The target is a DUF6624 domain-containing protein from Bacteroidota.

Target sequence: MKSEVDKGNAKPSNYGLLVDRVMLNIGKQQVYGTQVDYNMETGQAFPRDLKDRAEVNKRRKSIGLEPIEEYLNGMSEMHFEMNKEGYLKKGIREPKLYKVE

Starting minibinder sequence: QKLTSDELRELVRFMYPIWKAALKEKGKKAAMRAAKKAYRYFRRKYGSRLTLNTFILIIAYVDQQADDPDVDDMSDEEIEEFFAALQ

Backbone model:
């Protein structure tokens, strides 16, 4: 997954991000799951209002994006690290992550 | 009030070289430490108008860019569409 990003896959991520932000701004479900919120009890990222979760990885693959679980885990780790003091005070030492593969 | 397009450009412009250099030279943990320090700085500068969700989205965006995104060539509408806080 990182090597695909390093090979200039930024254009698919830009397209997916734009589509999803437009869809959410007009009150519709996002298509690729690029827009997330966080469970503050676990640190886990989850997609906002997502179209047909079961098929999202087919849609992501069709434009060259990594599986949503890998994306969400990266967002979870970034969010957790930025809020680490708060999570540690609650006894949470690491974010809850999705299984990959 | 939300961040302006120029403030969002500032964030992307500032974070791209810092994130990429830290990632390349010292790895992901160092890049995260650099991002945390930058977030504290921009929180002082912009206050609550900068949310953590917006900042993390900007980091995720710059991480995916092979080249400097040249945010000065993007229109205000593009910048806001990519990075402005959602409702």
């Amino acid at each position: 997954m990182k090597s695909e990003v390093d090979k200039g896959n930024a254009k698919p991520s830009n397209y997916g991000l734009l589509v999803d932000r437009v869809m959410l701004n007009i009150g519709k479900q996002q298509v690729y799951g690029t827009q997330v919120d966080y469970n503050m009890e676990t640190g886990q990222a989850f997609p906002r209002d997502l179209k047909d979760r079961a098929e999202v990885n087919k849609r992501r693959k069709s434009i060259g994006l990594e599986p949503i679980e890998e994306y969400l885990n990266g967002m979870s780790e970034m969010h957790f690290e930025m809020n680490k003091e708060g999570y540690l005070k609650k006894g949470i030492r690491e974010p809850k992550l999705y299984k990959v593969e | 009030q939300k961040l302006t397009s120029d403030e969002l450009r500032e964030l992307v412009r500032f974070m791209y070289p810092i994130w990429k250099a830290a990632l390349k030279e010292k790895g992901k943990k160092a890049a995260m430490r650099a991002a945390k320090k930058a977030y504290r700085y921009f929180r002082r500068k912009y206050g609550s108008r900068l949310t953590l969700n917006t900042f993390i989205l900007i980091i995720a965006y710059v991480d995916q860019q092979a080249d400097d995104p040249d945010v000065d060539d993007m229109s205000d509408e593009e910048i806001e569409e990519f990075f402005a806080a959602l409702q």

All structures and binding changes here are computed by a model that evaluates predicted interfaces, and none is measured.

What does Lys36Arg/Ala84Gly/Leu86Ser do to the starting binder, the first baseline?

It is predicted to diminish binding sharply. Arg36 in helix 2 keeps lysine's salt bridge to target Glu81, and Gly84 in helix 4 keeps a backbone hydrogen bond to target Arg21. Ser86, however, gives up leucine's packing against target Arg21, Gln35 and Arg48. That loss is a plausible cause, though glycine may also loosen the helix.

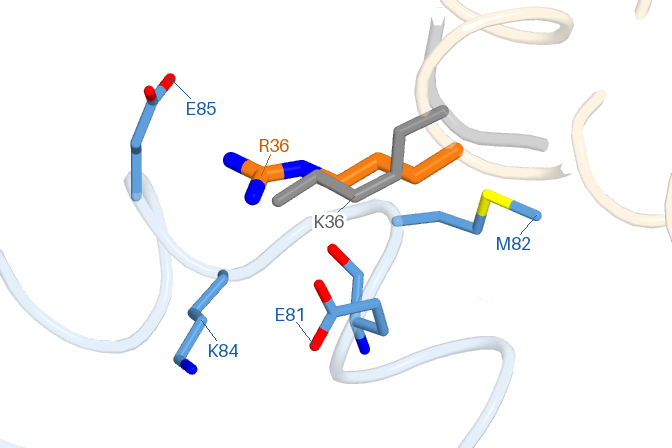
Lys36Arg is shown near target Glu81, Met82, Lys84 and Glu85, with the old side chain gray, the new one orange and target residues blue. Each close-up shows one of several predicted models, with close polar atoms joined by dashes; the text follows the consensus of the predictions, so the two can differ.

How does Lys28Tyr, in binder helix 2, fare?

Predicted affinity falls steeply. Lys28 forms a salt bridge with target Glu77, which a neutral aromatic ring cannot reproduce. The variant has no reliable placement on the target, so the importance of that charge is an inference.

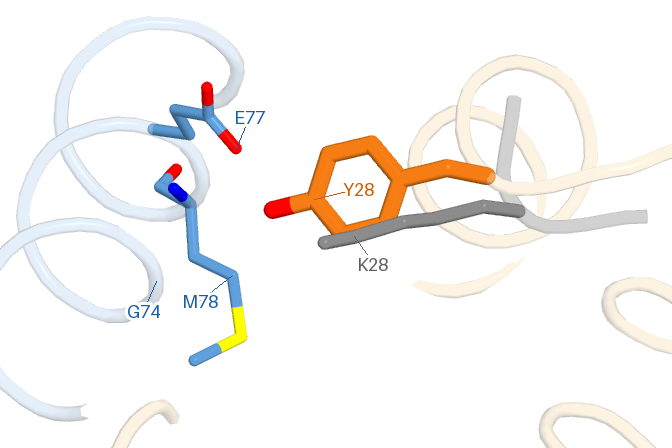
Lys28Tyr appears beside target Gly74, Glu77 and Met78.

What happens when helix 2 carries Lys28Ile/Met32Leu/Lys36Leu?

The variant ranks far lower, and its position is uncertain. In the baseline, the lysines pair with target Glu77 and Glu81, while Met32 rests against target Met78 and Glu81. Purely hydrophobic replacements probably suit this partly acidic surface poorly, but their effects cannot be separated.

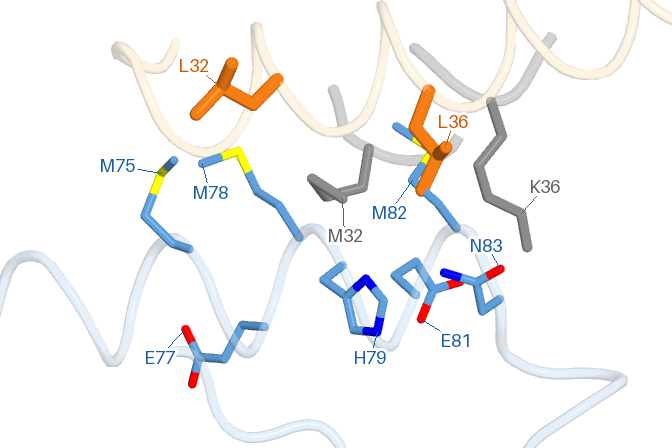
Met32Leu and Lys36Leu are overlaid on the earlier pose, near target Glu77, Met78, Glu81 and Met82.

Where does the binder variant Lys36Arg/Glu80Asp/Leu86Phe rank?

It ranks far lower, with no dependable bound arrangement. Arginine preserves the charge facing target Glu81, and baseline Glu80 only grazes target Arg21. A rigid phenylalanine may fit badly where Leu86 meets target Arg21, Gln35 and Arg48. Still, both variants that replace Leu86 also contain Lys36Arg, so either position could be responsible.

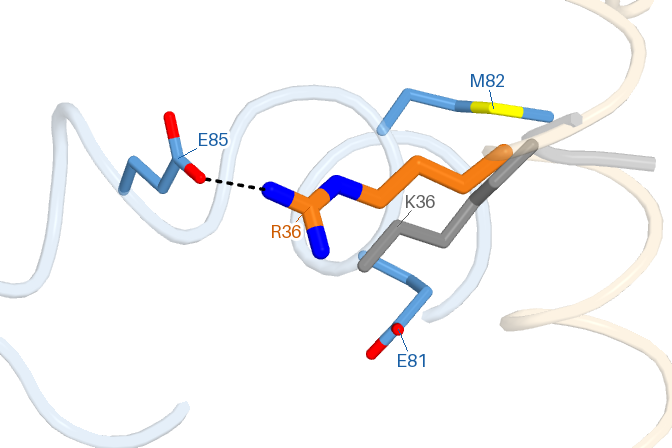
Lys36Arg is drawn with target Glu81, Met82 and Glu85.

What is the effect of Ala60Ile in binder helix 3?

The result is a much poorer predicted binder that the model cannot place with confidence. Ala60 sets its methyl group against target Met75. Isoleucine is bulkier and branches close to the backbone, so it may hold the surfaces apart.

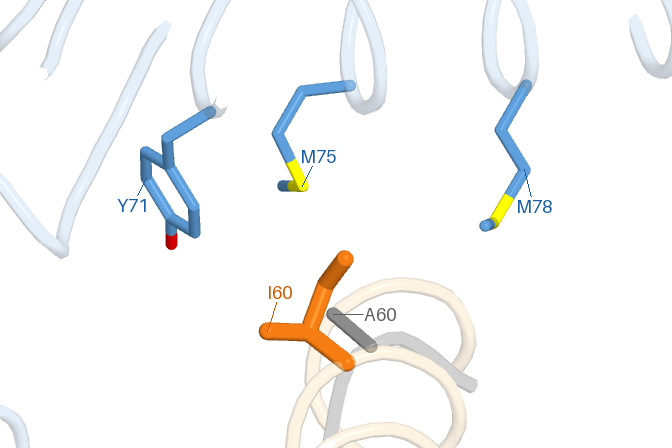
Ala60Ile is shown with target Tyr71, Met75 and Met78.

How does the binder respond to Ala35Gln in helix 2?

Its predicted affinity falls a long way, and no clear binding mode emerges. Ala35 only brushes target Met82. A light contact need not mean spare room, and the longer, polar glutamine may crowd a hydrophobic junction.

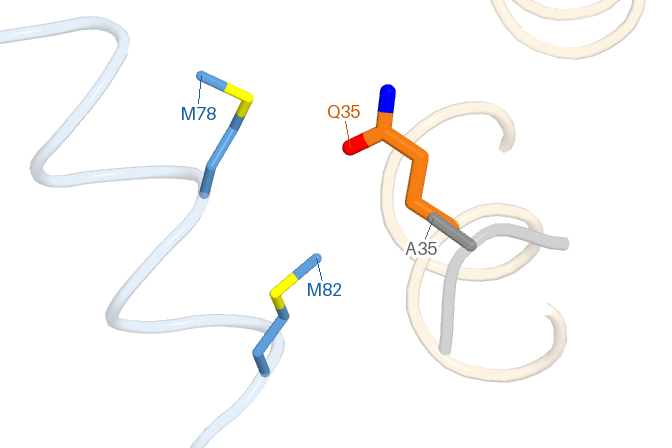
Ala35Gln appears near target Met78 and Met82.

What follows from Leu11Ile/Pro69Ser/Glu81Ser in the binder?

Binding is predicted to diminish greatly, leaving the pose in doubt. Binder Glu81, in helix 4, originally lies against target Leu18 and Val22 and hydrogen bonds to the Val22 backbone, which serine may be too short to reach. Leu11 in helix 1 and Pro69 in a loop have no consistent target contact, but could matter to the fold.

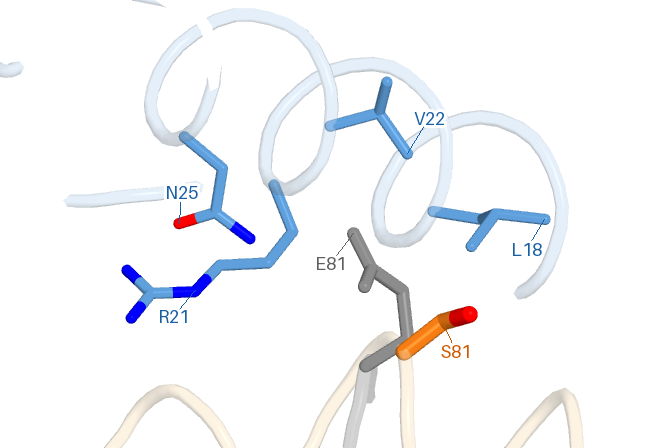
Binder Glu81Ser is drawn with target Leu18, Arg21, Val22 and Asn25.

What does Ile56Leu do in binder helix 3?

It is predicted to boost binding and becomes the new baseline. Ile56 contacts target Met75, Met78 and His79. Leu56 keeps Met78 and His79, leaves Met75, and reaches target Tyr38 and Met82. The side chains are isomers, so the gain probably comes from shape: branching farther from the backbone seems to suit this hydrophobic patch.

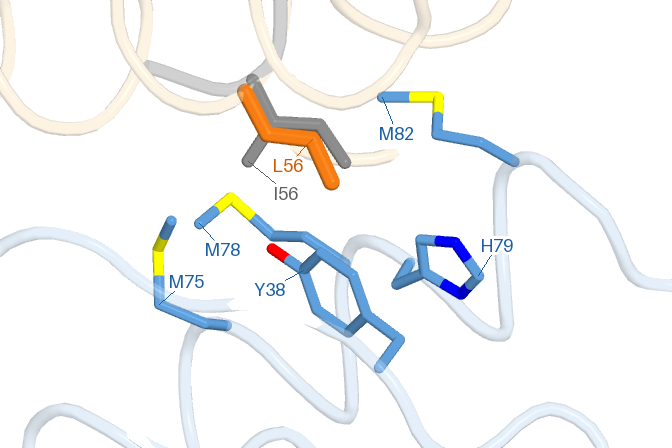
Ile56Leu is shown among target Tyr38, Met75, Met78, His79 and Met82.

With Leu56 in place, how does Ala35Gln fare?

It again ranks far lower and lacks a trustworthy pose. Binder Ala35 still makes only glancing contact with target Met82. The same outcome on both backgrounds strengthens the inference that this position needs a small side chain.

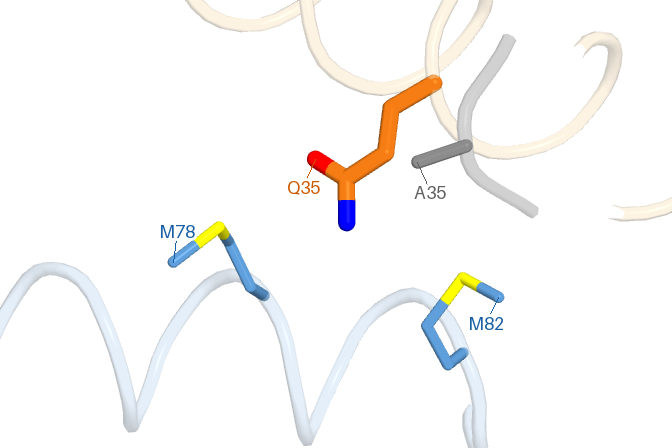
Ala35Gln is seen beside target Met78 and Met82.

What comes of Trp19Met in binder helix 1?

This is a far poorer predicted binder. Baseline Trp19 leans on target Met78, whereas Met19 finds no lasting contact and the binder adopts a different pose. The broad indole ring may support both the interface and the binder's own helices in a way that a slender methionine cannot.

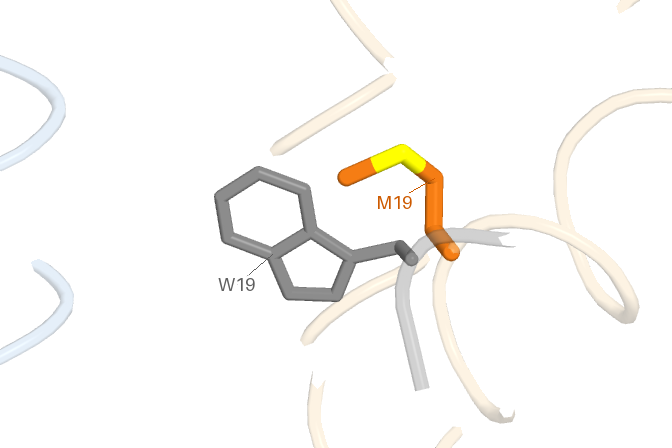
Trp19Met is shown with the old binder laid onto the new pose and no target residue near enough to draw.

How does Lys28Tyr/Gln65Met/Phe82Tyr compare with the baseline?

It ranks lower and docks differently. Tyr28 trades the salt bridge with target Glu77 for packing against target Leu18 and Arg21 and a hydrogen bond to Arg21. Met65 loses glutamine's hydrogen bonds to target Lys11 and Asn14, and Tyr82 loses phenylalanine's packing against target Asn14, Leu17 and Leu18. The new contacts apparently do not repay those surrendered.

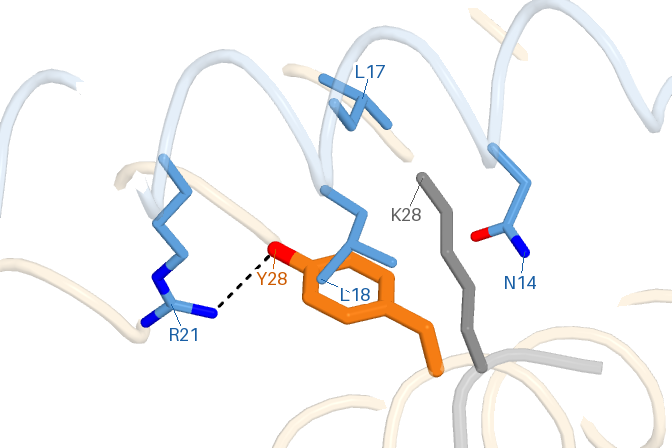
Lys28Tyr appears near target Asn14, Leu17, Leu18 and Arg21, with the old binder laid onto the new pose.

What is the outcome of Ile59Leu/Gln64Arg/Glu78Ala, in binder helices 3 and 4?

Predicted affinity rises, and all three mutations join Leu56 in the baseline. Leu59 stays against target Met78. Arg64 keeps the contact with target Ser13 and adds a salt bridge to target Glu66, despite the like charge of target Arg60 nearby. Ala78 skims target Asn14, where glutamate had no steady partner.

The pose also shifts: binder Met32, Glu81 and Ala85 gain packing against target Met82, Ala10 and Leu17, respectively, while the losses include Trp19's contact with target Met78. The salt bridge is an appealing explanation, but no variant isolates it.

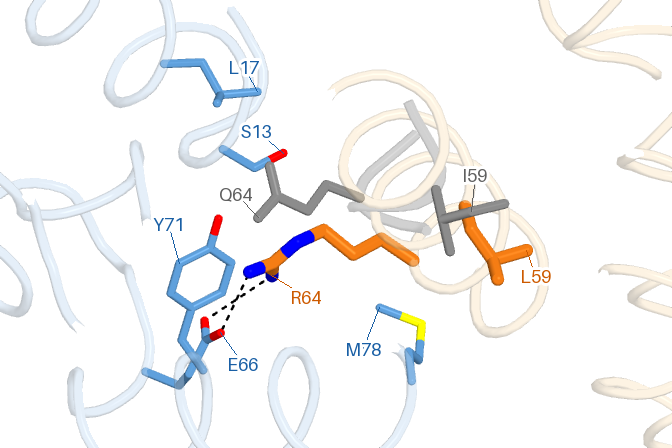
Gln64Arg and Ile59Leu are drawn with target Ser13, Leu17, Glu66, Tyr71 and Met78.

What does Lys28Arg/Asp70Ser/Ala85Arg do to this baseline?

A large fall in predicted affinity follows. Arg28 remains positive yet loses the salt bridge to target Glu77, so charge alone does not secure that pairing. Ala85 nestles against target Leu17 and Leu18, but Arg85 retains only Leu18. Either loss could contribute, while binder loop position 70 has no regular contact before or after.

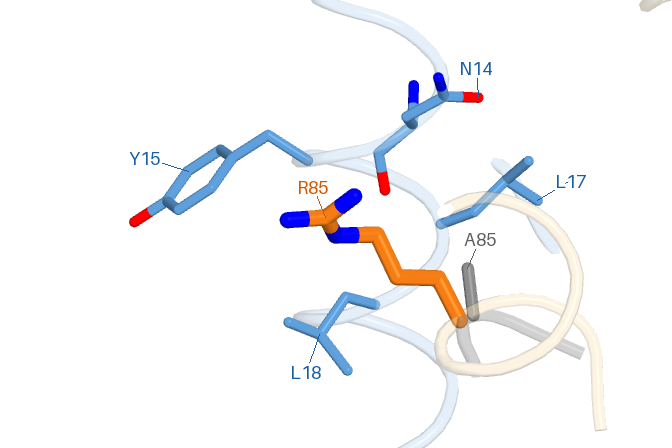
Ala85Arg is shown beside target Asn14, Tyr15, Leu17 and Leu18.

How does the binder fare with Asp72Asn/Ala78Tyr/Glu81Met?

It ranks lower, in a shifted pose. Loop residue 72 stays off the target, and Tyr78, for all its size, merely grazes target Asn14. Met81 exchanges glutamate's contacts with target Ala10 and Asn14 for Leu18, and binder Ala85 loses target Leu17. Helix 3 gains packing, however, so the contacts give no clear explanation.

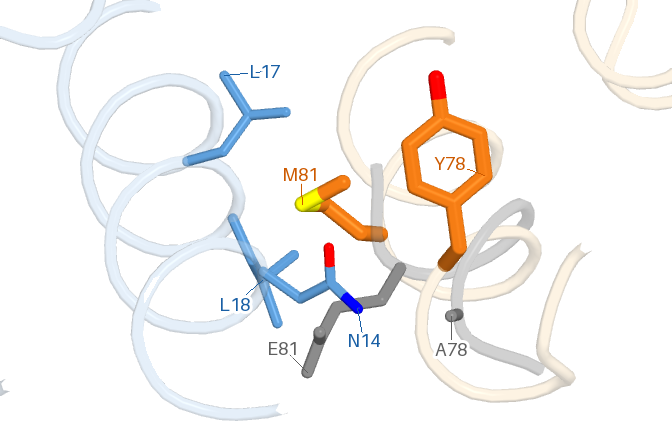
Glu81Met and Ala78Tyr appear with target Asn14, Leu17 and Leu18, the old binder laid onto the new pose.

What results from Phe55Asp/Ser75Ala/Phe82Leu in the binder?

These mutations are predicted to diminish binding severely, and no convincing complex emerges. Baseline Phe55 covers target Met82 and Phe82 meets target Leu17, while loop residue Ser75 has no stable contact. Putting a charged aspartate against methionine is probably costly, though losing the ring at binder position 82 may add to the effect.

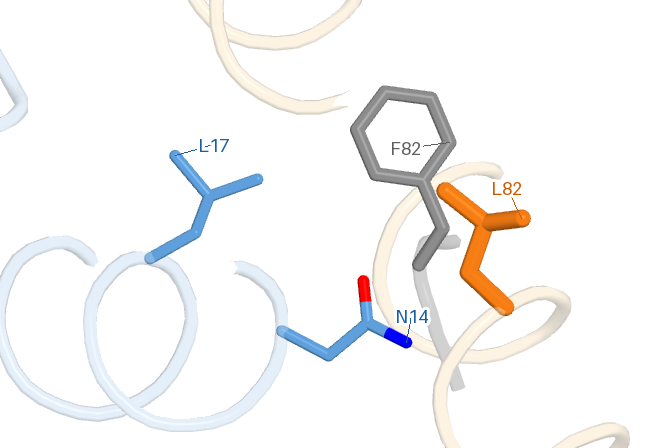
Phe82Leu is drawn near target Asn14 and Leu17.

Where does Glu77Lys/Ala78His/Glu81Lys, all in binder helix 4, leave the design?

It is a poorer predicted binder. None of the new side chains holds a target contact, so binder Glu81's packing against target Ala10 and Asn14 disappears, although Lys36 regains its salt bridge to target Glu81. A more positive helix may be unwelcome near target Lys11.

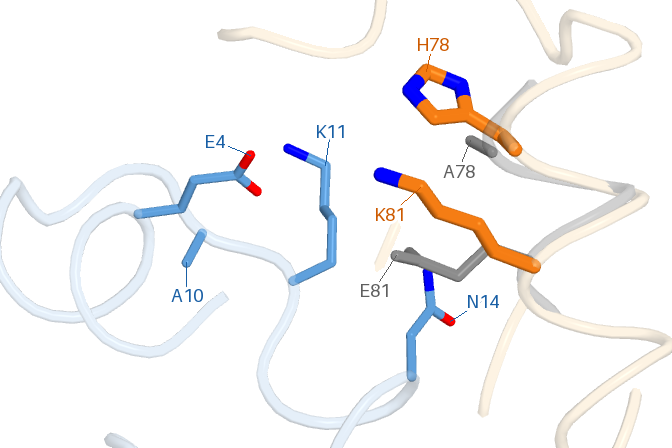
Glu81Lys and Ala78His are shown with target Glu4, Ala10, Lys11 and Asn14.

What about the binder mutations Leu59Val/Glu77Tyr/Ala84Tyr?

Predicted affinity falls. Val59 still touches target Met78, Tyr77 just reaches target Lys7, and Tyr84 packs more fully against target Leu18 than alanine does. With further packing gained elsewhere, the contacts do not explain the decline. Valine's weaker preference for helices is one possibility.

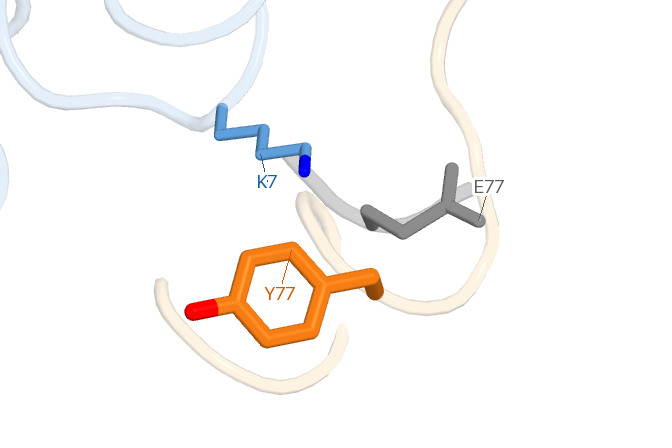
Binder Glu77Tyr appears beside target Lys7.

What does binder Glu81Ser do on its own?

Predicted binding is essentially unchanged, and the baseline keeps glutamate. Packing against target Ala10 and Asn14 dwindles to a faint touch on Asn14, suggesting that those contacts contribute little. This does not clear the mutation in Leu11Ile/Pro69Ser/Glu81Ser, because the glutamate has different partners in the starting design.

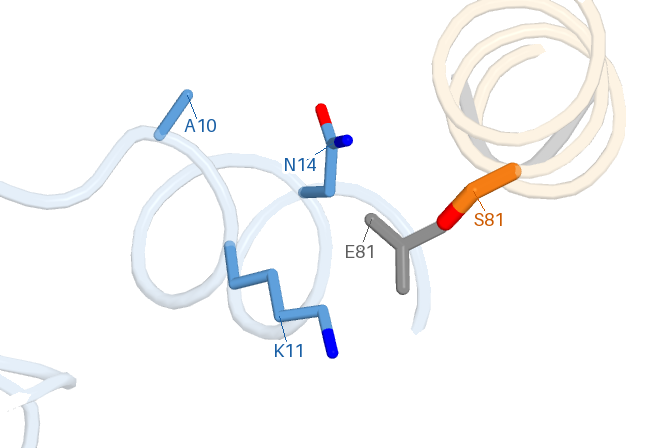
Binder Glu81Ser is drawn with target Ala10, Lys11 and Asn14.

How does Gln87Asp, at the binder's C-terminus, turn out?

The variant ranks far lower. Gln87 lightly touches target Arg21 and Asn25, and Asp87 grazes only Asn25. Farther away, binder Ala85 loses target Leu17 and Leu18, and binder Glu81 loses target Ala10. Despite contacts gained by binder Lys36 and Leu57, the shorter, charged residue may unseat helix 4.

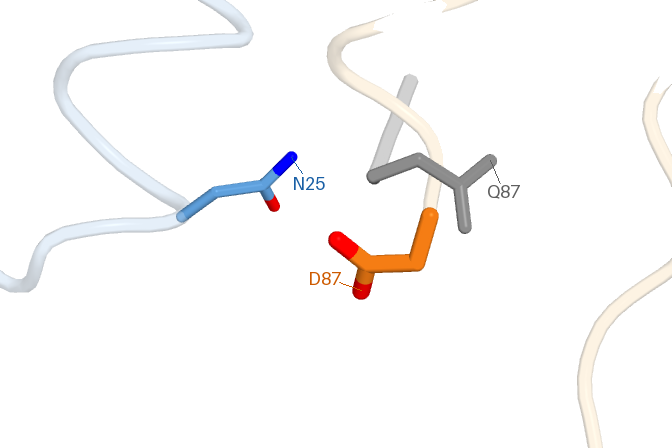
Gln87Asp is shown near target Asn25, with the old binder laid onto the new pose.

The best design overall carries Ile56Leu/Ile59Leu/Gln64Arg/Glu78Ala. It ranks far higher than the start, and its interface is predicted with confidence.

Final sequence: QKLTSDELRELVRFMYPIWKAALKEKGKKAAMRAAKKAYRYFRRKYGSRLTLNTFLLILAYVDRQADDPDVDDMSDEAIEEFFAALQ

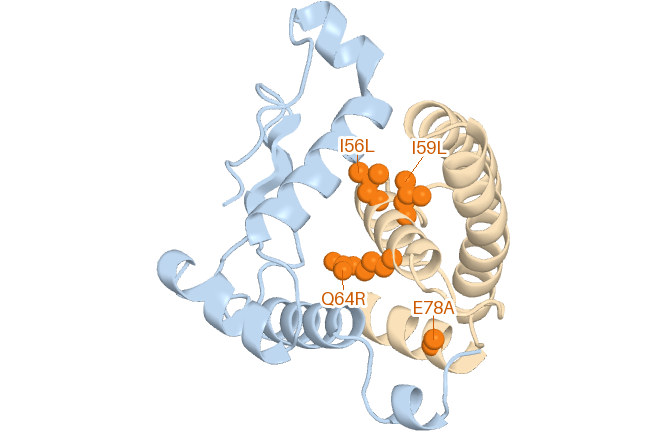
The final complex shows the target in pale blue and the binder in pale orange, with side chains that differ from the start as orange spheres.

The predictions favor a binder that covers target Met78, His79 and Met82 with hydrophobic side chains, supplied here by Met32, Tyr39, Leu52, Phe55, Leu56 and Leu59. Leucine at 56 is the only gain traced to a single mutation. Complementary charges accompany this packing: binder Lys28 pairs with target Glu77, Arg64 with target Glu66, and Asp68 with target Lys11, while Lys36 hydrogen bonds to the backbone of target Glu81. On helix 4, nonpolar Phe82 and Ala85 cover the patch formed by target Leu17 and Leu18, and the Leu86 backbone hydrogen bonds to target Arg21.

The predictions argue against added bulk at binder Ala35 or Ala60, tyrosine at 28, methionine in place of Trp19, and aspartate at 87. Less directly, combined mutations warn against charge at binder positions 55 and 85, whereas position 81 tolerates serine. Matching shape and well-placed charges appear to count for more than simply adding contacts.